Variants of a minibinder against an ABC transporter permease

Target, ABC transporter permease: MEIPTAKPQKEHEFLNRIVGDWIMTASSGHEAYDPNDPEQVFIEKVRSIGGLWIIGEGTGKMPDGTSMTAVITVGFDPAKGNFVGTWVGSMMTNLWVYKGWLEEDGKTLTLEAEGPAFDGSGDTATYHDVLVLHDDNHRSFSGSVKQPDGTFKTFMTSEFRRKT

Starting binder: MTTKEMLEKFLNRNPEAAEFILDFVKNNGMDLDKMTGEQVATLIVNYALHVMKGFIPGEAFAFLLSAGPNGDLSDEDVEEVRELIKELAAQQ

A model of the two together, with the target as the first chain:
Amino acid sequence: MEIPTAKPQKEHEFLNRIVGDWIMTASSGHEAYDPNDPEQVFIEKVRSIGGLWIIGEGTGKMPDGTSMTAVITVGFDPAKGNFVGTWVGSMMTNLWVYKGWLEEDGKTLTLEAEGPAFDGSGDTATYHDVLVLHDDNHRSFSGSVKQPDGTFKTFMTSEFRRKT
Amino acid sequence: MTTKEMLEKFLNRNPEAAEFILDFVKNNGMDLDKMTGEQVATLIVNYALHVMKGFIPGEAFAFLLSAGPNGDLSDEDVEEVRELIKELAAQQ
């Protein structure tokens, strides 16, 4: 008996372009890579799961010697017609659960999630984590939060370049 | 390193945080000058935590998080932090 296996479609192939090793080179306009202090570099290793999912493990070291680790998963569910995924990090207990879509430019993946509000009230807010794949060796990331008027305000950006 | 010193180091290393904080306060009908030291510190720390989700630890940012919150800002310390936020936001 053959086990039915899903075949990658264009949305999965977009994710597969992200597979590989990446170094964060900039953060909110500041240079983030220092070749003289490699322990202050954040890296992300992205691998494929069956050509249908990507899993990215980000690691870095804080100035006090504490390690940071985060894991993102992203896939595309054809039955739902949207991207799906999760994010977890070693510095917080909130499980981030994504619903996402490719923008019409074919380069921008928007991942929407609910998460804790900035004011510590215990309320949730809506966030967009936006990835732009500029080319095979350069991607940008931004985080934004939905404001009371329904617009999104960006609170951070970062730049990643493929290692090698 | 005191709570005030950690917050100011973070803000000086990440001046875009100041602009975001003022805009957040305004858009949510709050008044920075009426907020307690705990409320101000909470906004800054929560900003820092959300930025870390994008894999962006600055030196001040990571240090602030490793030290944890110290709840005690004197009235003078809070006023100085509020003024730093306003100063940095005006420069953006």

All structures and effects described here are predictions from a structural model, plausible but unverified by experiment.

1. L49Y replaces Leu49 in binder helix 3, which only grazes target Met91 and Met92. Does this mutant lose affinity? Result: Yes, it is predicted to lose affinity, and the starting binder remains the parent sequence. The mutant cannot be placed reliably on the target, so its contacts are unknown. A tyrosine ring may be too bulky beside the methionines.

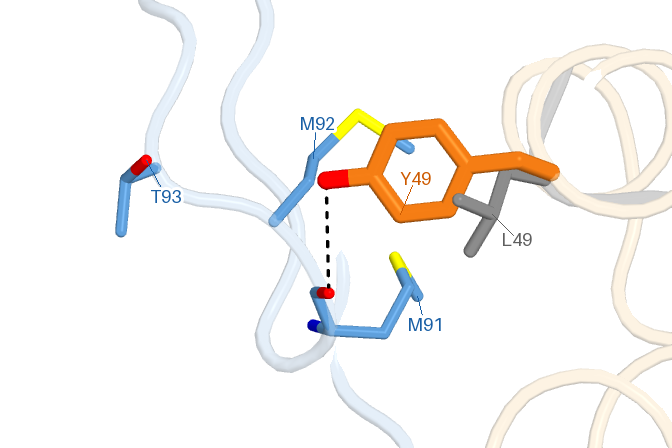
L49Y beside target Met91, Met92 and Thr93, with the old side chain gray, the new one orange and target residues blue. Here and below, any dashes link polar atoms that lie close in one sampled model; some don't hold up in repeat predictions, and the text doesn't count them.

2. L43R and N46V alter helix 3, and I56E the following loop. Binder Leu43 rests on target Asp119, Asn46 packs against target Phe118 and hydrogen-bonds to its backbone, and Ile56 touches target Ser27 and Met156. Should these changes go into affinity maturation? Result: No, they are predicted to undermine binding severely and are dropped. No dependable pose emerges. Valine cannot make the side-chain hydrogen bond, and the other changes put charges at packed positions, so any of them could be responsible.

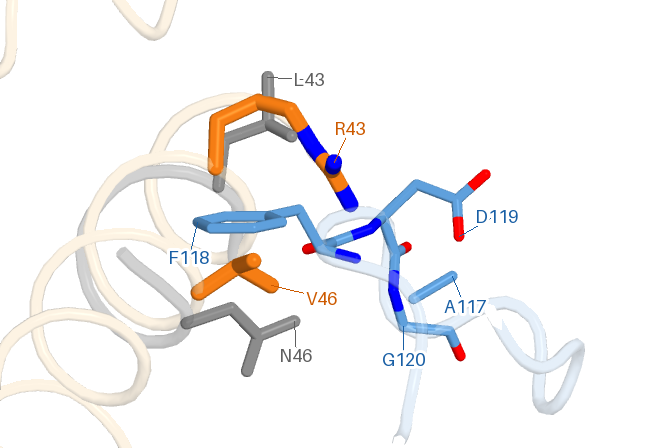
N46V and L43R laid onto the parent's pose, near target Ala117, Phe118, Asp119 and Gly120.

3. R13E reverses a charge in helix 1, where the backbone of Arg13 hydrogen-bonds to target His30. Is there reason to worry about binding? Result: No, predicted binding is greatly enhanced, and this mutant becomes the parent sequence. Glu13 only brushes His30, while binder Gly54 gains a backbone hydrogen bond to target Ser158 and binder Ala62 meets target Asp64. The binder may settle differently, but the local contacts do not explain so large a gain.

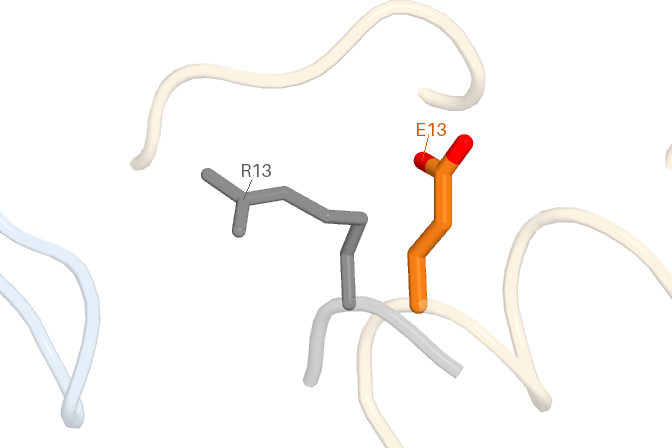
R13E on the binder, with no target residue near enough to be drawn.

4. F55S and I56A shrink neighboring loop residues. Binder Phe55 lies against target Met24, Phe42, Gly58, Met68 and Ala70, and binder Ile56 against target Ser27 and His30. Would this mutant bind more weakly than the parent sequence, or more strongly? Result: Much more weakly, by prediction, so neither change is kept. Its position on the target is uncertain. Removing both hydrophobic side chains may leave the loop too little to pack with, though neither change can be blamed alone.

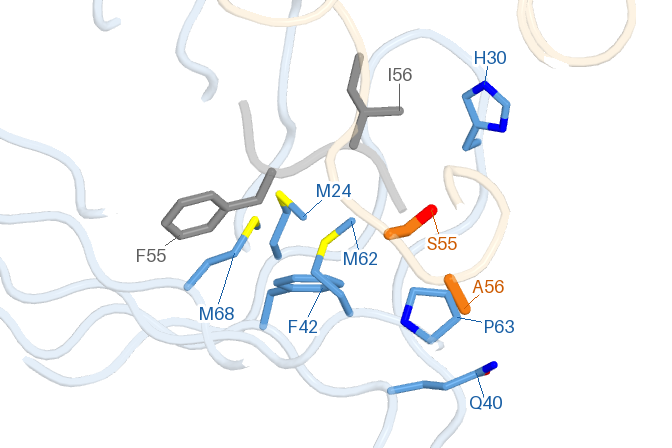
F55S and I56A laid onto the parent's pose, with target residues including Met24, His30, Phe42 and Met68.

5. E13G removes a helix 1 side chain that scarcely reaches target His30, and F55K replaces the loop ring lying on the target patch around Phe42 and Met68. What is the effect on binding, in brief? Result: Strongly negative in the model, and the parent sequence stands. There is no trustworthy pose to inspect. Lysine may bring charge into a largely nonpolar site, and glycine may loosen the helix.

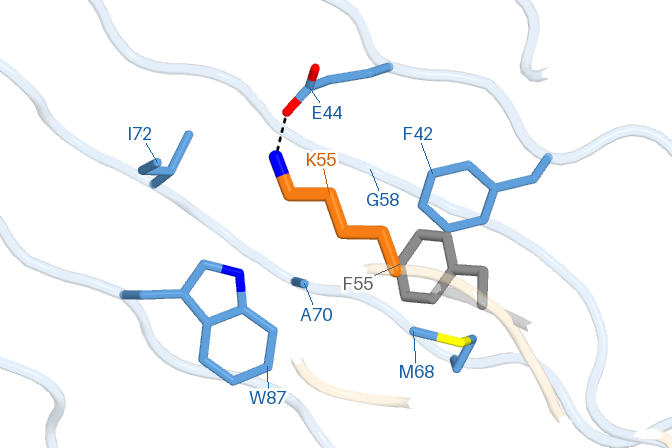
F55K among target residues including Phe42, Glu44, Met68 and Trp87.

6. E16D, V51S and F63E alter helices 2, 3 and 4. Glu16 skims target Ser28 and His30, Val51 contacts target Phe155 and Met156, and Phe63 has no lasting target contact. Are these changes likely to hurt the interaction? Result: No, they are predicted to help, and all three enter the parent sequence. Ser51 still touches Met156, while Asp16 and Glu63 make no steady contact. Elsewhere, binder Glu19 gains a salt bridge to target Lys153 and binder Met52 reaches target Met92, though the Ser158 and Asp64 contacts gained in mutant 3 lapse. The benefit may be indirect and cannot be assigned to one change.

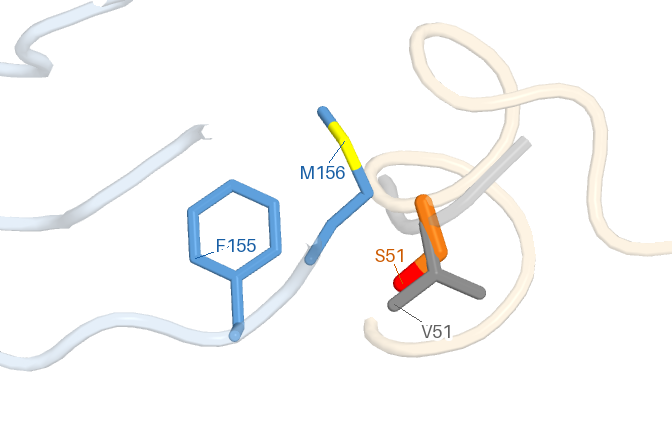
V51S beside target Phe155 and Met156.

7. T42Y enlarges Thr42 in helix 3, which lightly touches the target loop of Phe118, Asp119 and Gly120. Does this mutant lose affinity? Result: Yes, the predicted loss is large, and the change is discarded. Tyr42 presses on Asp119 and Gly120, while contacts with target His30, Lys153 and Met92 are lost elsewhere. The larger ring may push the binder out of its seat.

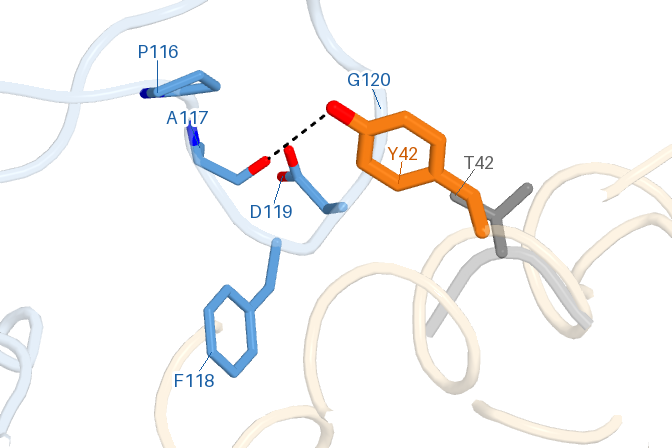
T42Y beside target residues Pro116 through Gly120.

8. L49A trims the helix 3 leucine that grazes target Met91 and Met92, and P57I replaces a loop proline resting on target Phe42. Should this pair go into affinity maturation? Result: No, it is expected to weaken binding and is left out. Ala49 just reaches Met92, and Ile57 contacts target Met24, Ala32 and Phe42, but binder Ser66 loses its hydrogen bond to target Asp64. The added packing may not repay the loss of proline's rigidity or leucine's bulk.

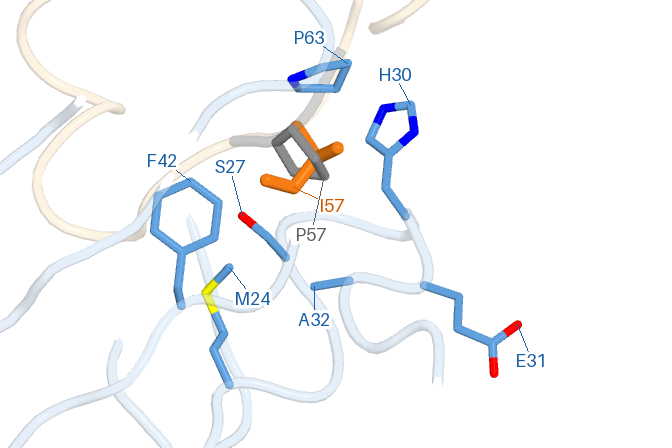
P57I with target residues including Met24, Ala32 and Phe42.

9. G54N adds a side chain at the end of helix 3, where the Gly54 backbone hydrogen-bonds to target Ser27. Should we be concerned for binding? Result: Yes, binding is predicted to worsen, so glycine stays. Asn54 meets target Phe141 and Met156, but binder Ile56 leaves target Ser28 and binder Ser66 no longer bonds to target Asp64. A polar amide probably suits those nonpolar neighbors poorly, and the turn may need glycine's flexibility.

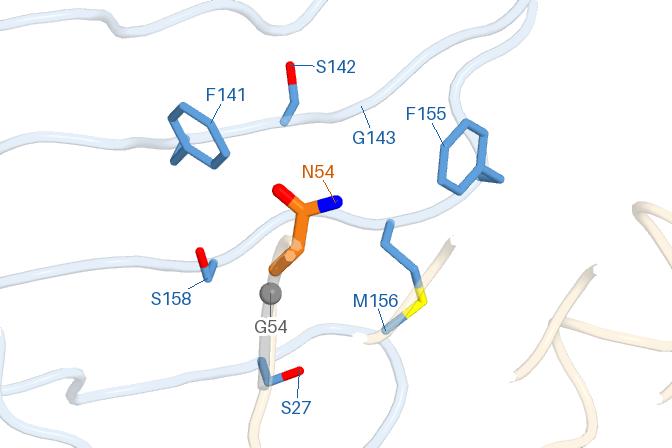
G54N with target residues including Ser27, Phe141 and Met156.

10. F24Y in helix 2 accompanies L43I and H50Q in helix 3. Phe24 and Leu43 both lie on target Phe118 and Asp119. His50 sits among target Trp96, Phe118, Tyr127 and Phe155, hydrogen-bonding to Tyr127 and the target's Pro116 backbone. Would binding be weaker or stronger? Result: Probably neither; predicted binding is roughly equal, and the parent sequence is retained. Gln50 reproduces histidine's packing and hydrogen bonds, Tyr24 keeps its partners, and Ile43 keeps Asp119. A few contacts lapse elsewhere, but the changes appear conservative enough to be tolerated.

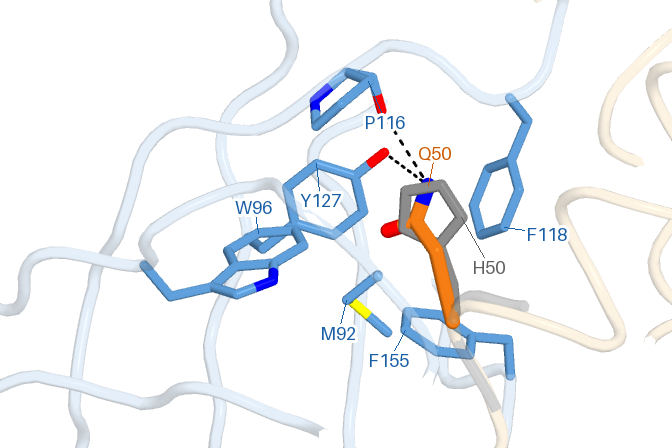
H50Q among target Met92, Trp96, Pro116, Phe118, Tyr127 and Phe155.

11. K53M removes a charge from helix 3, where Lys53 lies along target Trp87 and Trp96 and forms a salt bridge with target Asp129. What is the predicted effect on binding? Result: Negative, so lysine stays. Met53 touches target Trp87 and Phe141, and the neighboring binder loop rearranges its contacts. Methionine can imitate lysine's hydrocarbon stem but not its charged tip, making the missing salt bridge the likely cost.

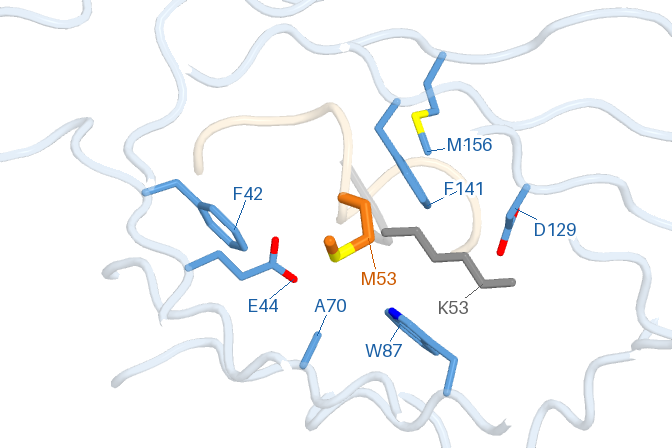
K53M with target residues including Trp87, Asp129 and Phe141.

12. H50L replaces the helix 3 histidine that hydrogen-bonds within the target's aromatic pocket, and F61T replaces a helix 4 ring touching target Met68. Is this pair likely to harm the interaction? Result: No, it is predicted to help, and both changes join the parent sequence. Leu50 gives up the hydrogen bonds but still nestles among target Trp96, Phe118, Tyr127 and Phe155, while Thr61 contacts target Met62. Leucine may be easier to bury than a polar side chain, although F61T could also account for the gain.

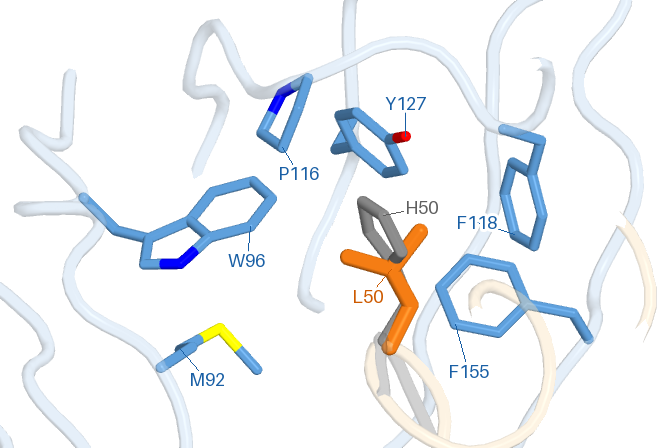
H50L among target Met92, Trp96, Pro116, Phe118, Tyr127 and Phe155.

13. D23L replaces Asp23 in helix 2, which lies against target Lys153 and forms a salt bridge with it. Does this mutant lose affinity? Result: Yes, computed affinity falls sharply, and aspartate is kept. Leu23 still touches Lys153 but cannot pair with its charge, and the bridge from binder Glu19 disappears too. Charge pairing seems to matter more here than contact alone.

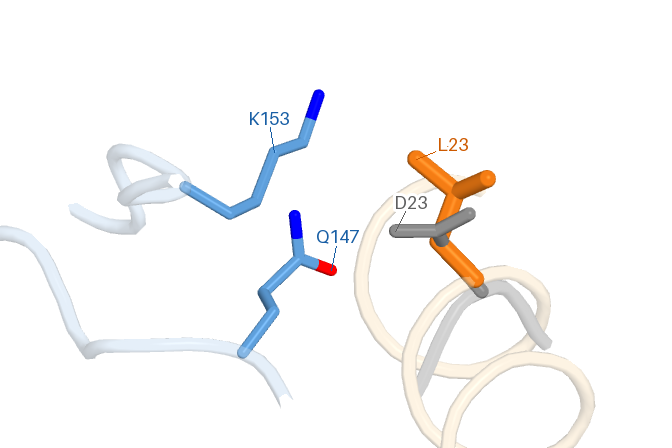
D23L beside target Gln147 and Lys153.

14. F20I replaces Phe20 in helix 2, whose ring spans target Phe118, Val145, Lys153 and Phe155. Does this change belong in affinity maturation? Result: No, it is predicted to undermine binding and is set aside. Ile20 reaches only Phe155. The smaller, branched side chain probably cannot cover the surface that the flat ring does.

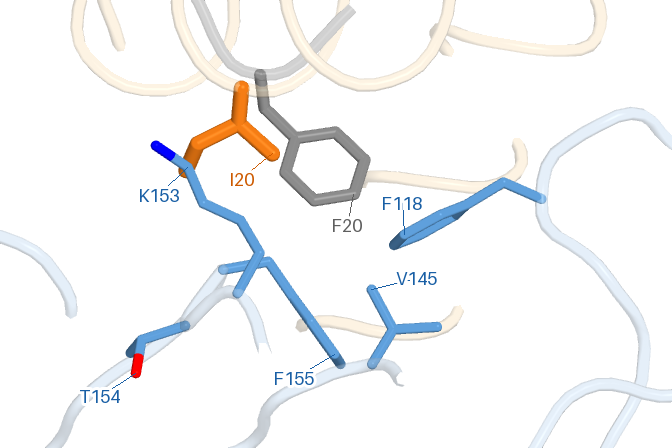
F20I beside target Phe118, Val145, Lys153, Thr154 and Phe155.

15. F24Y adds a hydroxyl to the helix 2 ring on target Phe118 and Asp119, while F55S removes the loop ring from target Met24, Phe42, Met68 and Ala70. Is binding at risk? Result: No, predicted binding is about the same, and the parent sequence stays. Tyr24 adds a hydrogen bond to the Asp119 backbone, and Ser55 touches target His30. The new bond may offset lost packing, or Phe55 may be dispensable while binder Ile56 remains, unlike in mutant 4.

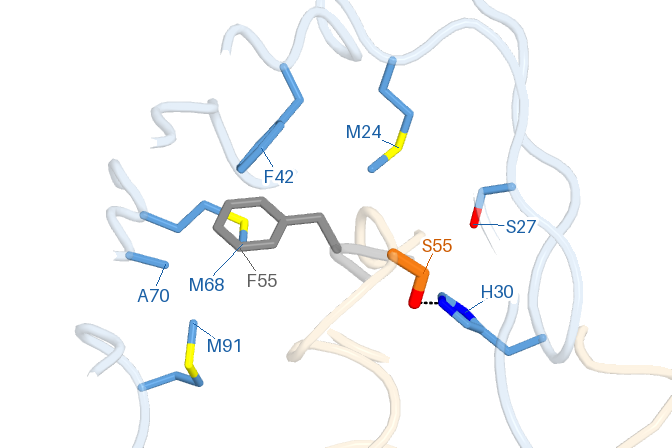
F55S with target residues including Met24, His30, Phe42 and Met68.

16. G58I enlarges the binder's loop residue Gly58, which has only glancing contact with target Met62 and Pro63. Would this mutant bind more weakly or more strongly? Result: Probably neither; modelled binding is roughly equal, and the change is not adopted. Ile58 rests on target His30, and nearby contacts are both gained and lost, perhaps cancelling out.

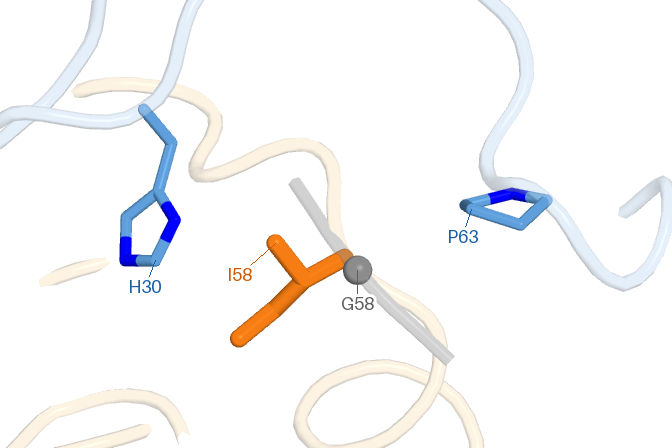
G58I beside target His30 and Pro63.

The best design overall is mutant 12, which carries R13E, E16D, H50L, V51S, F61T and F63E. Its interface is modelled with confidence, and it is predicted to bind far better than the starting binder.

Final binder: MTTKEMLEKFLNENPDAAEFILDFVKNNGMDLDKMTGEQVATLIVNYALLSMKGFIPGEATAELLSAGPNGDLSDEDVEEVRELIKELAAQQ

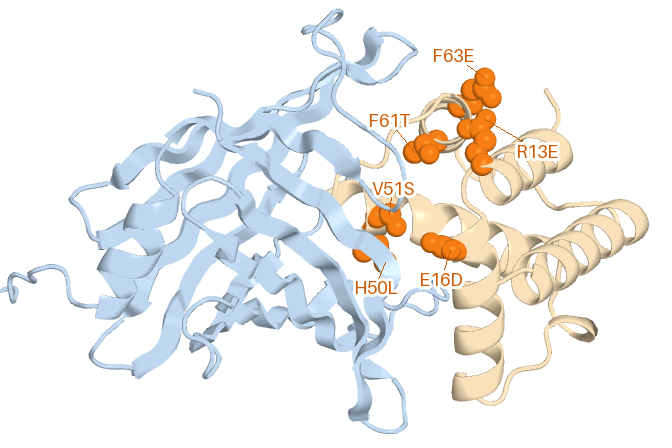
The final complex, with the target pale blue, the binder pale orange and side chains that differ from the start as orange spheres.

Against this target, the predictions favor an interface carried by binder helices 2 and 3. On helix 2, they favor an aromatic ring at position 20 to span target Phe118 and Phe155, and an acid at 23, supported by Glu19, to pair with target Lys153. On helix 3, they favor lysine at 53 to reach target Asp129, and a side chain at 50 that fills the aromatic pocket, where leucine serves without hydrogen bonds. Binder Asn46 and Tyr47 hydrogen-bond to the target backbone, though neither is tested alone. At the edge of the interface, glutamate is strongly preferred to arginine at binder position 13.

The predictions disfavor tyrosine at binder positions 42 and 49, asparagine in place of Gly54, and removing the charge at 23 or 53. In the binder loop, serine at 55 is tolerated alongside Tyr24 with Ile56 intact, but the combinations that replace Ile56 or put lysine at 55 all fare much worse, so keeping hydrophobic side chains there is the safer choice.